The target is an immunoglobulin-like domain-containing protein from an unclassified Pseudomonas.

Target sequence: MAKLTATETVSEGGQITYTVTLTNKDGLPINSHSALTLTLSDCKTVITVPANGTTGSVTVTAPDNVYSGANAPVEQSLKYVSGADAWKFEQLTLDETKVSTEVTDEPG

Starting antibody Fv (heavy chain H: and light chain L:, each numbered sequentially): VH: QVQLQQPGAELVRPGASVKLSCKASGYISEVAVINWFKQRPDQGLEWIGRIFTDNGFTHYNQKFKDKAILTVDRSSSTAYMQLSSLTSEDSAVYYCTRLELPEEDPYPSDYWGQGTSVTVSS VL: DVVMTQTPLSLPVSLGDQASISCRSSQTLLNFYGTNLLHWYLQKPGQSPKLLIYKASNLASGVPDRFSGSGSGTDFTLKISRVEAEDLGVYFCSQDMDLTDTFGGGTKLEIK

Predicted complex (target, then binder):
């Protein structure tokens, strides 16, 4: 399973860190694979899990021109994955959970 | 450009399983994503799930996670969807589609197979 | 799931008429980069759906400029400036903003 987590709270213009973790059906880390590239639901934010890595992360700046309203939460999920596979033992899934980052008005 | 070929029809009995094929005309590794859709005349189009051909990762619509299993066989350049425990509600046309990932901004499904008509009858 | 509502369900026209189809979503389709994740497809009789418009207003490759898309957030419109015989069929809107892709119920464009 590939599972997404995110910074829980950030101020406007602050840093949001997205992390992907790879686990098998028993919840144990997967660390024998080729590099993977995961695209989030915004179709723009990309996370790389390096070859044989169990995690990958990316940091983005929270936007200050969110059209859905001032200080609306930033929501993301895993949408696409690419990269040649290195595992042959079981079908892996992208976790469907949305992650949410609250955006506050208080500068850092 | 990679074309997707689907069989025209499948007749199956209630309670059985069926494995629908989606054969690529070239290397399936050149198709980044295979999506699957269900269409009934009175229910419209439903997305079932997708499979990433590089690595075999899947992403399912929760409605279909216990109904459908997606796989890819690279040696035959064929994607498969297995439907289990068939009922009359599974009678529909099933499409496979491909998505080429551009270097920027993923594009929605724009290439559709011709569809397989599944009929579940006793 | 995001519910997609299309109106009208049937749109009878004469060739050369203007046509307008509405799609409304139960949640905003505007992502935080300002992109609307709303797409339009045409399914001609006996054929598979074909992409017409992606991301609300962009014409897919090979689509004539008599087609246009507009709207943002929850309300979207597809317009055909002059209907031709090849435009007849069922039009679907779809969204991929949410984890689960969903479709409108369709609008049948047909001759009076």
């Amino acid at each position: 399973m590939a599972k997404l987590t995110a910074t829980e709270t950030v101020s406007e213009g602050g840093q949001i860190t997205y992390t992907v973790t790879l686990t098998n059906k028993d919840g144990l880390p997967i660390n024998s694979h080729s590099a993977l590239t995961l695209t989030l639901s915004d179709c723009k934010t990309v996370i790389t899990v390096p070859a044989n890595g169990t995690t990958g992360s990316v940091t983005v700046t929270a936007p200050d021109n969110v059209y859905s309203g001032a200080n609306a939460p930033v929501e993301q999920s895993l949408k696409y994955v690419s990269g040649a596979d290195a595992w042959k033992f079981e079908q892996l899934t992208l976790d469907e959970t949305k992650v949410s980052t609250e955006v506050t008005d208080e500068p850092g | 450009q990679v074309q997707l070929q689907q069989p025209g029809a499948e007749l199956v009995r209630p309670g059985a399983s069926v494995k629908l094929s989606c054969k690529a005309s070239g290397y399936i590794s050149e198709v980044a994503v295979i999506n699957w859709f269900k269409q009934r005349p009175d229910q419209g189009l439903e997305w079932i799930g997708r499979i990433f051909t590089d690595n075999g990762f899947t992403h399912y619509n929760q409605k279909f996670k216990d109904k459908a299993i997606l796989t890819v066989d690279r040696s035959s350049s064929t994607a498969y969807m297995q439907l289990s425990s068939l009922t009359s509600e599974d009678s529909a046309v099933y499409y496979c589609t491909r998505l080429e990932l551009p270097e920027e901004d993923p594009y929605p499904s724009d290439y559709w197979g011709q569809g397989t008509s599944v009929t579940v009858s006793s | 799931d995001v519910v997609m509502t299309q109106t009208p369900l049937s749109l009878p026209v004469s060739l050369g008429d203007q046509a307008s189809i509405s799609c409304r979503s139960s949640q905003t389709l505007l992502n935080f980069y300002g992109t609307n994740l709303l797409h339009w497809y045409l399914q001609k009789p006996g054929q598979s759906p074909k992409l017409l418009i992606y991301k609300a207003s962009n014409l897919a490759s090979g689509v004539p400029d008599r087609f246009s898309g507009s709207g943002s957030g929850t309300d979207f419109t597809l317009k055909i400036s002059r209907v031709e015989a090849e435009d007849l069929g069922v039009y679907f809107c779809s969204q991929d903003m949410d984890l689960t892709d969903t479709f409108g119920g369709g609008t049948k464009l047909e001759i009076k």

All structures and binding effects here were computed rather than measured, and may be mistaken.

## Trial 1

The H:Val33Ala, H:Phe52Tyr variant was dropped, with far weaker predicted binding than the starting design, the first reference. In CDR-H1, H:Val33 had grazed target Tyr80, while H:Phe52 in CDR-H2 had packed against target Tyr80, Val81 and Leu94. The variant had no reliable pose, so contacts could not explain the loss.

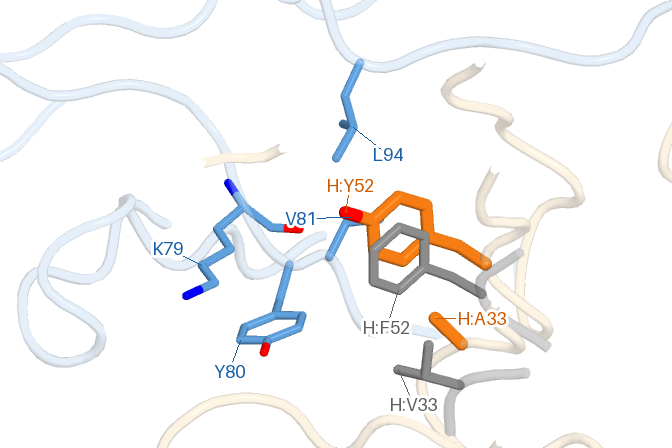
H:Phe52Tyr and H:Val33Ala laid onto the earlier pose near target Tyr80, Val81 and Leu94, with old side chains gray, new ones orange and target residues blue. The close-ups each come from a single predicted structure, whose polar contacts are dashed; the discussion ignores those that don't recur across predictions.

## Trial 2

The binder bearing H:Arg50Tyr and H:Phe52Tyr was predicted to stick far less well than the reference. H:Arg50 in CDR-H2 had only brushed target Lys79, and again no dependable pose emerged. The shared H:Tyr52 was a suspect, since its hydroxyl might sit poorly in a hydrophobic patch, but it was never tested alone.

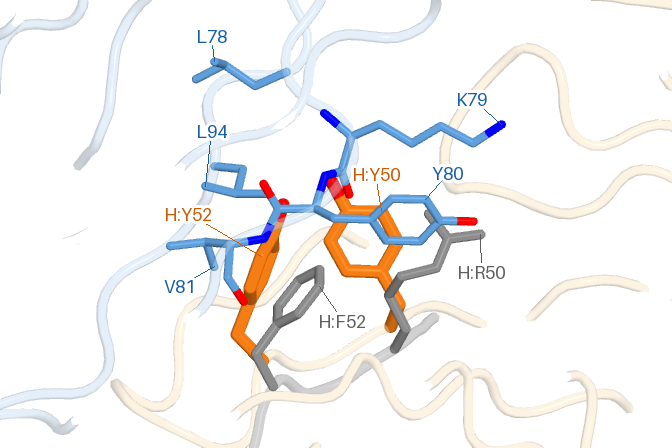
H:Phe52Tyr and H:Arg50Tyr laid onto the earlier pose near target Lys79, Tyr80 and Val81.

## Trial 3

For H:Glu30Thr, H:Phe52Gln and L:Phe32Leu, the computed call was better, and this became the reference. H:Gln52 gave up target Leu94 but stayed against Tyr80 and hydrogen-bonded to the Val81 backbone, something phenylalanine's ring cannot do. L:Leu32 in CDR-L1 kept target Pro63 and Val74 and added Val60, a nonpolar cluster suited to a branched aliphatic side chain. Neither residue at H:30, in CDR-H1, made steady contact.

The pose also shifted. H:His59 gained a hydrogen bond to target Glu96, while H:Phe57 and H:Thr58 lost contacts with target Leu92. No single mutation could be credited.

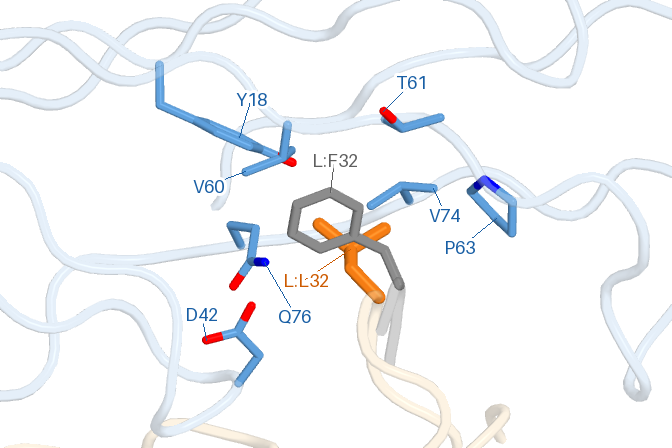
L:Phe32Leu near target Val60, Pro63 and Val74, with the old binder laid onto the new pose.

## Trial 4

Next to the reference, the H:Val31Asn, H:Asn55Gln, L:Asp98Gly variant was predicted to bind better, and all three were carried forward. H:Val31 in CDR-H1 had made no lasting contact, whereas asparagine hydrogen-bonded to the target Val81 backbone. H:Asn55 in CDR-H2 had bonded to that same backbone. The longer glutamine reached the target Phe89 backbone instead, packing on Phe89 as well as Ala86.

In CDR-L3, L:Gly98 gave up a salt bridge to target Lys98, kept its backbone bond to target Lys79 and added a main-chain bond with target Ser41. The new backbone pairing may have outweighed the lost ion pair, though the mutations were not separated.

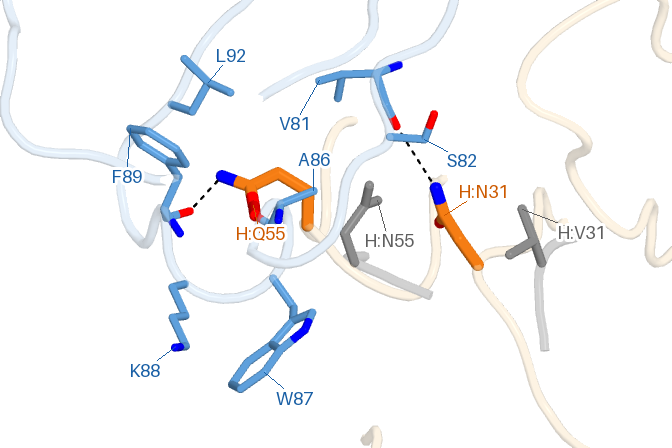
H:Asn55Gln and H:Val31Asn with target Val81, Ala86 and Phe89.

## Trial 5

The H:Thr58Asp, L:Asp96Tyr, L:Gly98Tyr variant was thought to leave the binder far less able to bind, and was discarded. H:Thr58 in CDR-H2 had lightly touched target Glu96, and both CDR-L3 residues had bonded to target Lys79 through their backbones. No trustworthy pose was found. Charge repulsion at Glu96 and crowding by the tyrosines were plausible causes, but remained guesses.

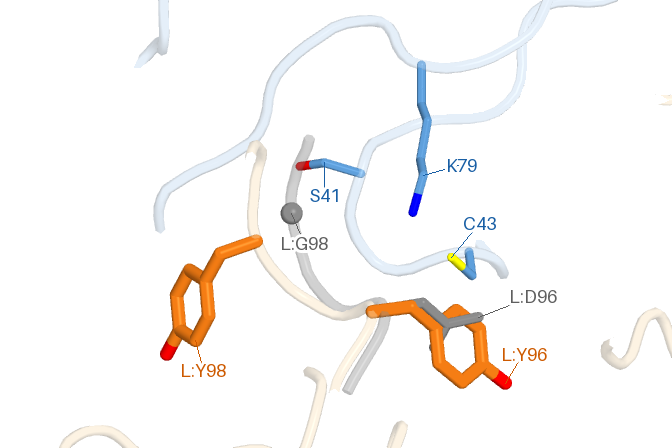
L:Asp96Tyr and L:Gly98Tyr laid onto the earlier pose near target Ser41, Cys43 and Lys79.

## Trial 6

The L:Leu32Tyr variant was dropped, as its modelled binding was far worse. Tyrosine still lay against target Pro63 and Val74 but missed Val60. The pose moved, and despite some new contacts, L:Asn31 lost its bond to the target Asp42 backbone and H:Asp54 left target Trp87. The original phenylalanine had also missed Val60, suggesting that leucine fitted this cluster better than an aromatic ring.

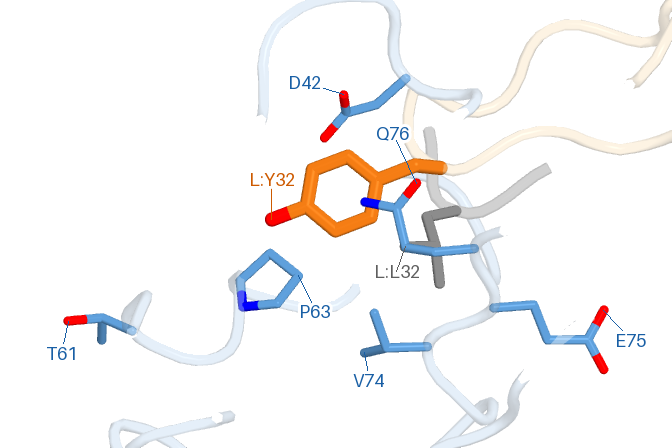
L:Leu32Tyr near target Pro63 and Val74, with the old binder laid onto the new pose.

## Trial 7

The binder bearing H:Gln52Ile was expected to stick less well than the reference, which stayed. Isoleucine preserved the packing on target Tyr80 and Val81 but could not hydrogen-bond to the Val81 backbone. Farther away, the H:Asp54 contact with target Trp87 and the H:Asp105 salt bridge to target Lys44 disappeared. Glutamine's amide apparently supplied something that hydrophobic packing could not replace.

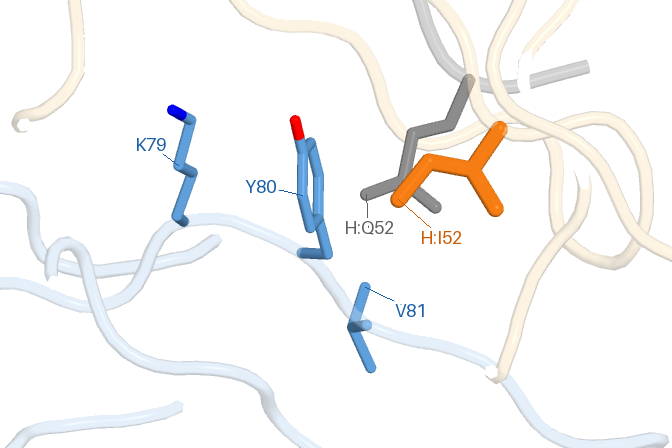
H:Gln52Ile with target Lys79, Tyr80 and Val81.

## Trial 8

For H:Asp105Tyr, the predicted call was worse, so aspartate stayed. This CDR-H3 residue had rested against target Lys44 and formed a salt bridge with it. Tyrosine packed on target Cys43 instead, which seemed a poor exchange for the charge pair.

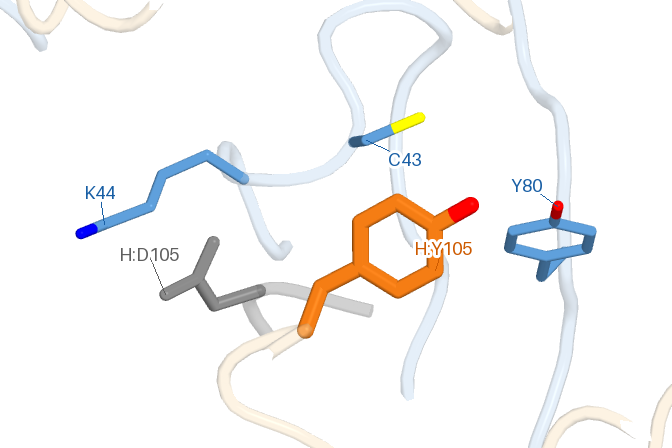
H:Asp105Tyr with target Cys43, Lys44 and Tyr80.

## Trial 9

Compared with the reference, the H:His59Phe, H:Asp105Leu, L:Gly98Tyr variant bound far worse in the model and was set aside. Phenylalanine at H:59 in CDR-H2 still touched target Glu96 but lacked histidine's hydrogen bond. H:Leu105 lost target Lys44 and found no steady partner. L:Tyr98 kept the backbone bond to target Lys79 but lost the one to Ser41. Each mutation removed a polar interaction, and a new salt bridge from L:Asp101 to target Lys79 evidently did not compensate.

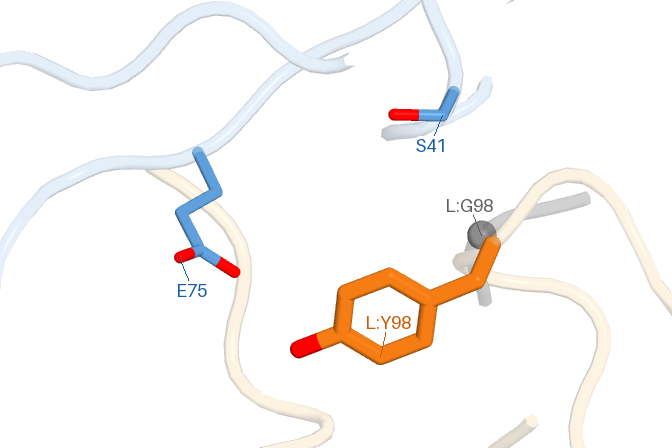
L:Gly98Tyr with target Ser41 and Glu75.

## Trial 10

The H:Asp54Gly variant was thought to leave the binder better able to bind, and became the reference. Aspartate in CDR-H2 had packed against target Trp87, which glycine hardly touched. H:Thr30 took over that contact, while H:Asn31 gained packing on target Ser82 and a bond to the Gly83 backbone. H:Gln52 lost its packing on target Val81. Removing a charged side chain beside the indole probably let CDR-H1 settle closer, so the benefit appeared to come through neighboring residues.

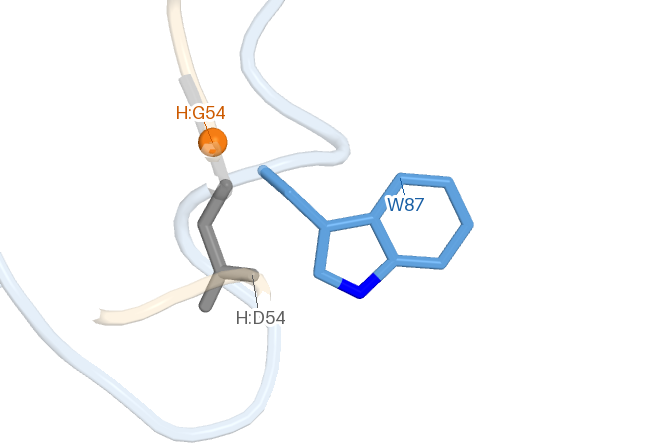
H:Asp54Gly beside target Trp87.

## Trial 11

The H:Pro102Gly, H:Glu103Pro, L:Gly98Leu variant was dropped for far poorer predicted binding. In CDR-H3, H:Pro102 had skimmed target Ser82, and H:Glu103 target Thr37 and Val46. Neither replacement held a contact, and moving a proline may have reshaped the loop. L:Leu98 lacked the main-chain bond to target Ser41, as tyrosine and aspartate had. This suggested that the bond needed glycine's small size or flexibility, although its share of the loss was unknown.

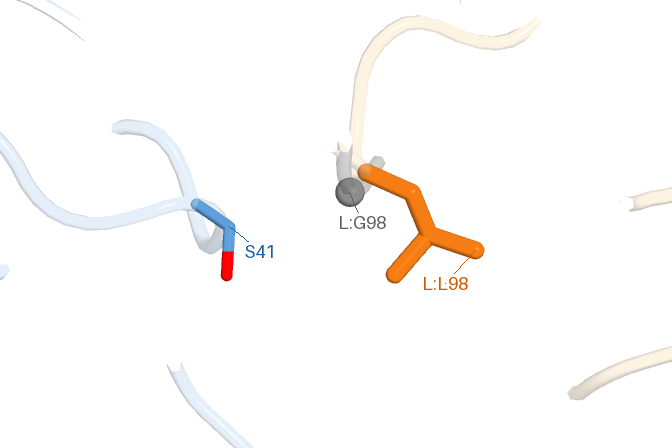
L:Gly98Leu beside target Ser41.

## Trial 12

The binder bearing H:Asp105Asn was predicted to stick less well than the reference and was not kept. Asparagine has nearly the shape of aspartate without the charge, and the salt bridge to target Lys44 gave way to a faint touch. Together with the tyrosine and leucine variants, this pointed to negative charge as what mattered here.

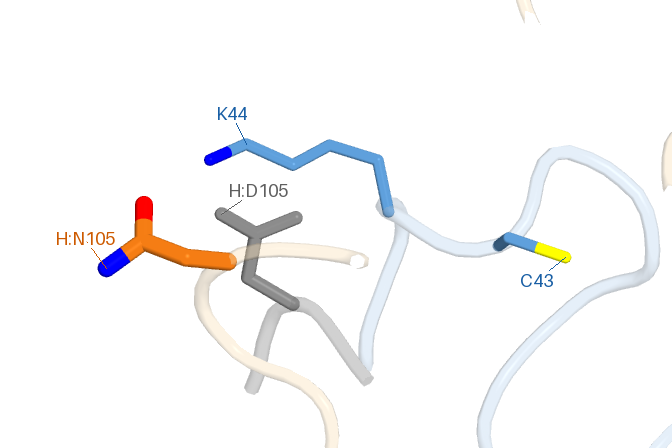
H:Asp105Asn with target Cys43 and Lys44.

## Trial 13

For H:Thr30Trp, L:Tyr33Gln and L:Met97Thr, the computed call was far worse, and the reference stood. H:Trp30 packed on target Trp87 as threonine had. In CDR-L1, L:Gln33 kept target Lys44 but lost tyrosine's packing and hydrogen bond with Thr45. L:Thr97 in CDR-L3, like methionine, made only glancing contact around target Ser41. Elsewhere, H:Phe57 came away from target Val81, Leu92 and Thr93. That lost packing and the loss at Thr45 likely outweighed a new salt bridge between H:Arg50 and target Glu96.

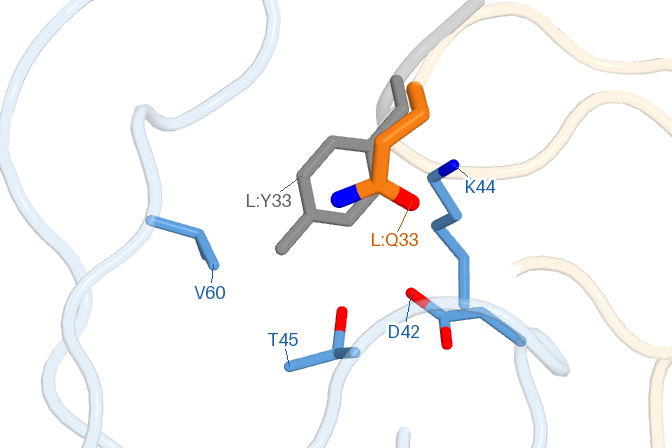
L:Tyr33Gln with target Asp42, Lys44, Thr45 and Val60.

## Trial 14

Next to the reference, the H:Gly54Asp, L:Asp96His, L:Leu99Ile variant was modelled to bind far worse and was discarded. With aspartate back at H:54, H:Thr30 lost target Trp87 and H:Asn31 lost Ser82 and Gly83, reversing the gains of trial 10. In CDR-L3, L:His96 lacked the backbone bond to target Lys79, and L:Ile99 kept target Ser77 and Glu96 but no longer packed on Lys79. Both regions may have contributed, despite new bonds to Lys79 from H:Arg50 and L:Asp101.

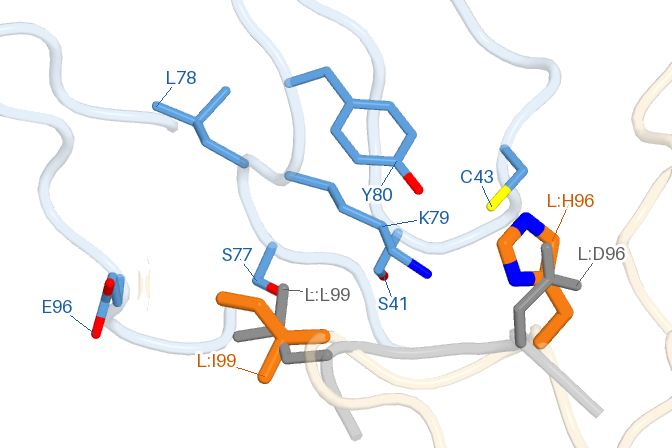
L:Leu99Ile and L:Asp96His with target Ser41, Ser77, Lys79 and Glu96.

## Trial 15

The H:Val33Phe, H:Phe57Trp, L:Asn31Phe variant was thought to leave the binder far less able to bind, so none was kept. H:Val33 had packed on target Tyr80, and H:Phe57 in CDR-H2 on target Val81, Leu92, Thr93 and Leu94. L:Asn31 in CDR-L1 had bonded to the target Asp42 backbone. Enlarging all three might have overfilled occupied sites, but there was no reliable pose to check this against.

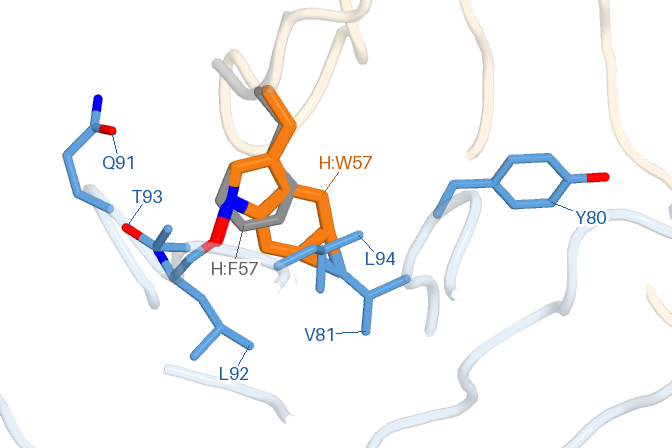
H:Phe57Trp laid near target Val81, Leu92, Thr93 and Leu94.

## Trial 16

The H:Pro106Ile, L:Thr35Glu variant was a keeper, with better predicted binding. In CDR-H3, proline had only grazed target Thr39 and Cys43, whereas isoleucine packed against Thr39 and Tyr80. In CDR-L1, L:Thr35 had lacked a steady contact, and glutamate formed a salt bridge with target Lys44, joining H:Asp105. L:Tyr33 gained target Val60 but lost its hydrogen bond to Thr45, and L:Lys55 came close to the like-charged target Lys44. Added packing and charge pairing could each have helped.

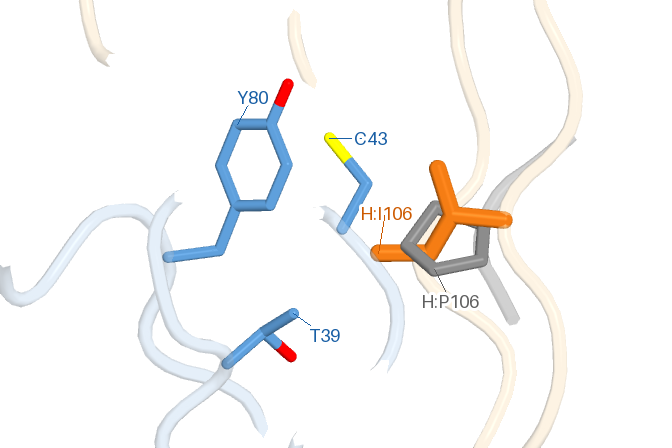
H:Pro106Ile with target Thr39, Cys43 and Tyr80.

## The resulting design

The trial 16 variant was the best overall, with a confidently modelled interface and far better predicted binding than the start. It carried the mutations from trials 3, 4, 10 and 16.

Final sequence: VH: QVQLQQPGAELVRPGASVKLSCKASGYISTNAVINWFKQRPDQGLEWIGRIQTGQGFTHYNQKFKDKAILTVDRSSSTAYMQLSSLTSEDSAVYYCTRLELPEEDIYPSDYWGQGTSVTVSS VL: DVVMTQTPLSLPVSLGDQASISCRSSQTLLNLYGENLLHWYLQKPGQSPKLLIYKASNLASGVPDRFSGSGSGTDFTLKISRVEAEDLGVYFCSQDMGLTDTFGGGTKLEIK

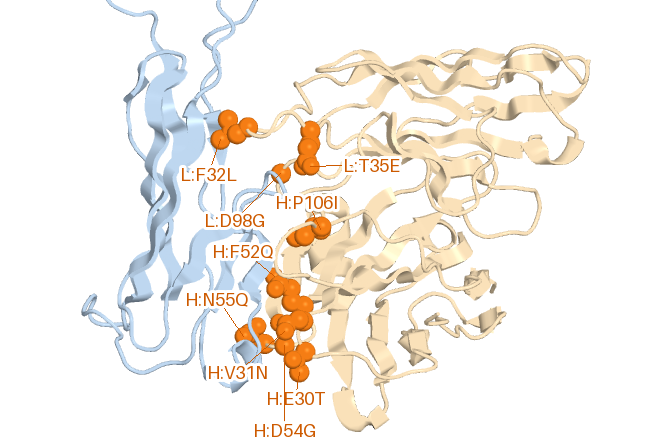
The whole final complex, with the target pale blue, the binder pale orange and side chains that differ from the start as orange spheres.

## What the predictions favored

Target Lys79 through Trp87 anchored much of the heavy chain. The predictions favored amides at H:31, H:52 and H:55 to bond with its backbone, aliphatic residues at H:33 and H:106 against Tyr80, and glycine at H:54, which seemed to make room for H:Thr30 beside Trp87. H:Phe57 covered target Val81 and Leu92 through Leu94, and H:His59 bonded to target Glu96.

Target Lys44 favored acidic partners, clearly at H:105 and possibly at L:35. The target's Val60, Pro63 and Val74 cluster suited leucine at L:32, with L:Tyr33 packing nearby on Lys44 and Thr45. In CDR-L3, L:Asp96 and L:Gly98 held target Lys79 through their backbones, and the glycine also paired with target Ser41.

Single mutations argued against neutralizing H:105, putting isoleucine at H:52 or aspartate at H:54, and especially against tyrosine at L:32. Tyrosine at H:52 and bulky residues at L:98 also looked worth avoiding, though they were only tested alongside other mutations.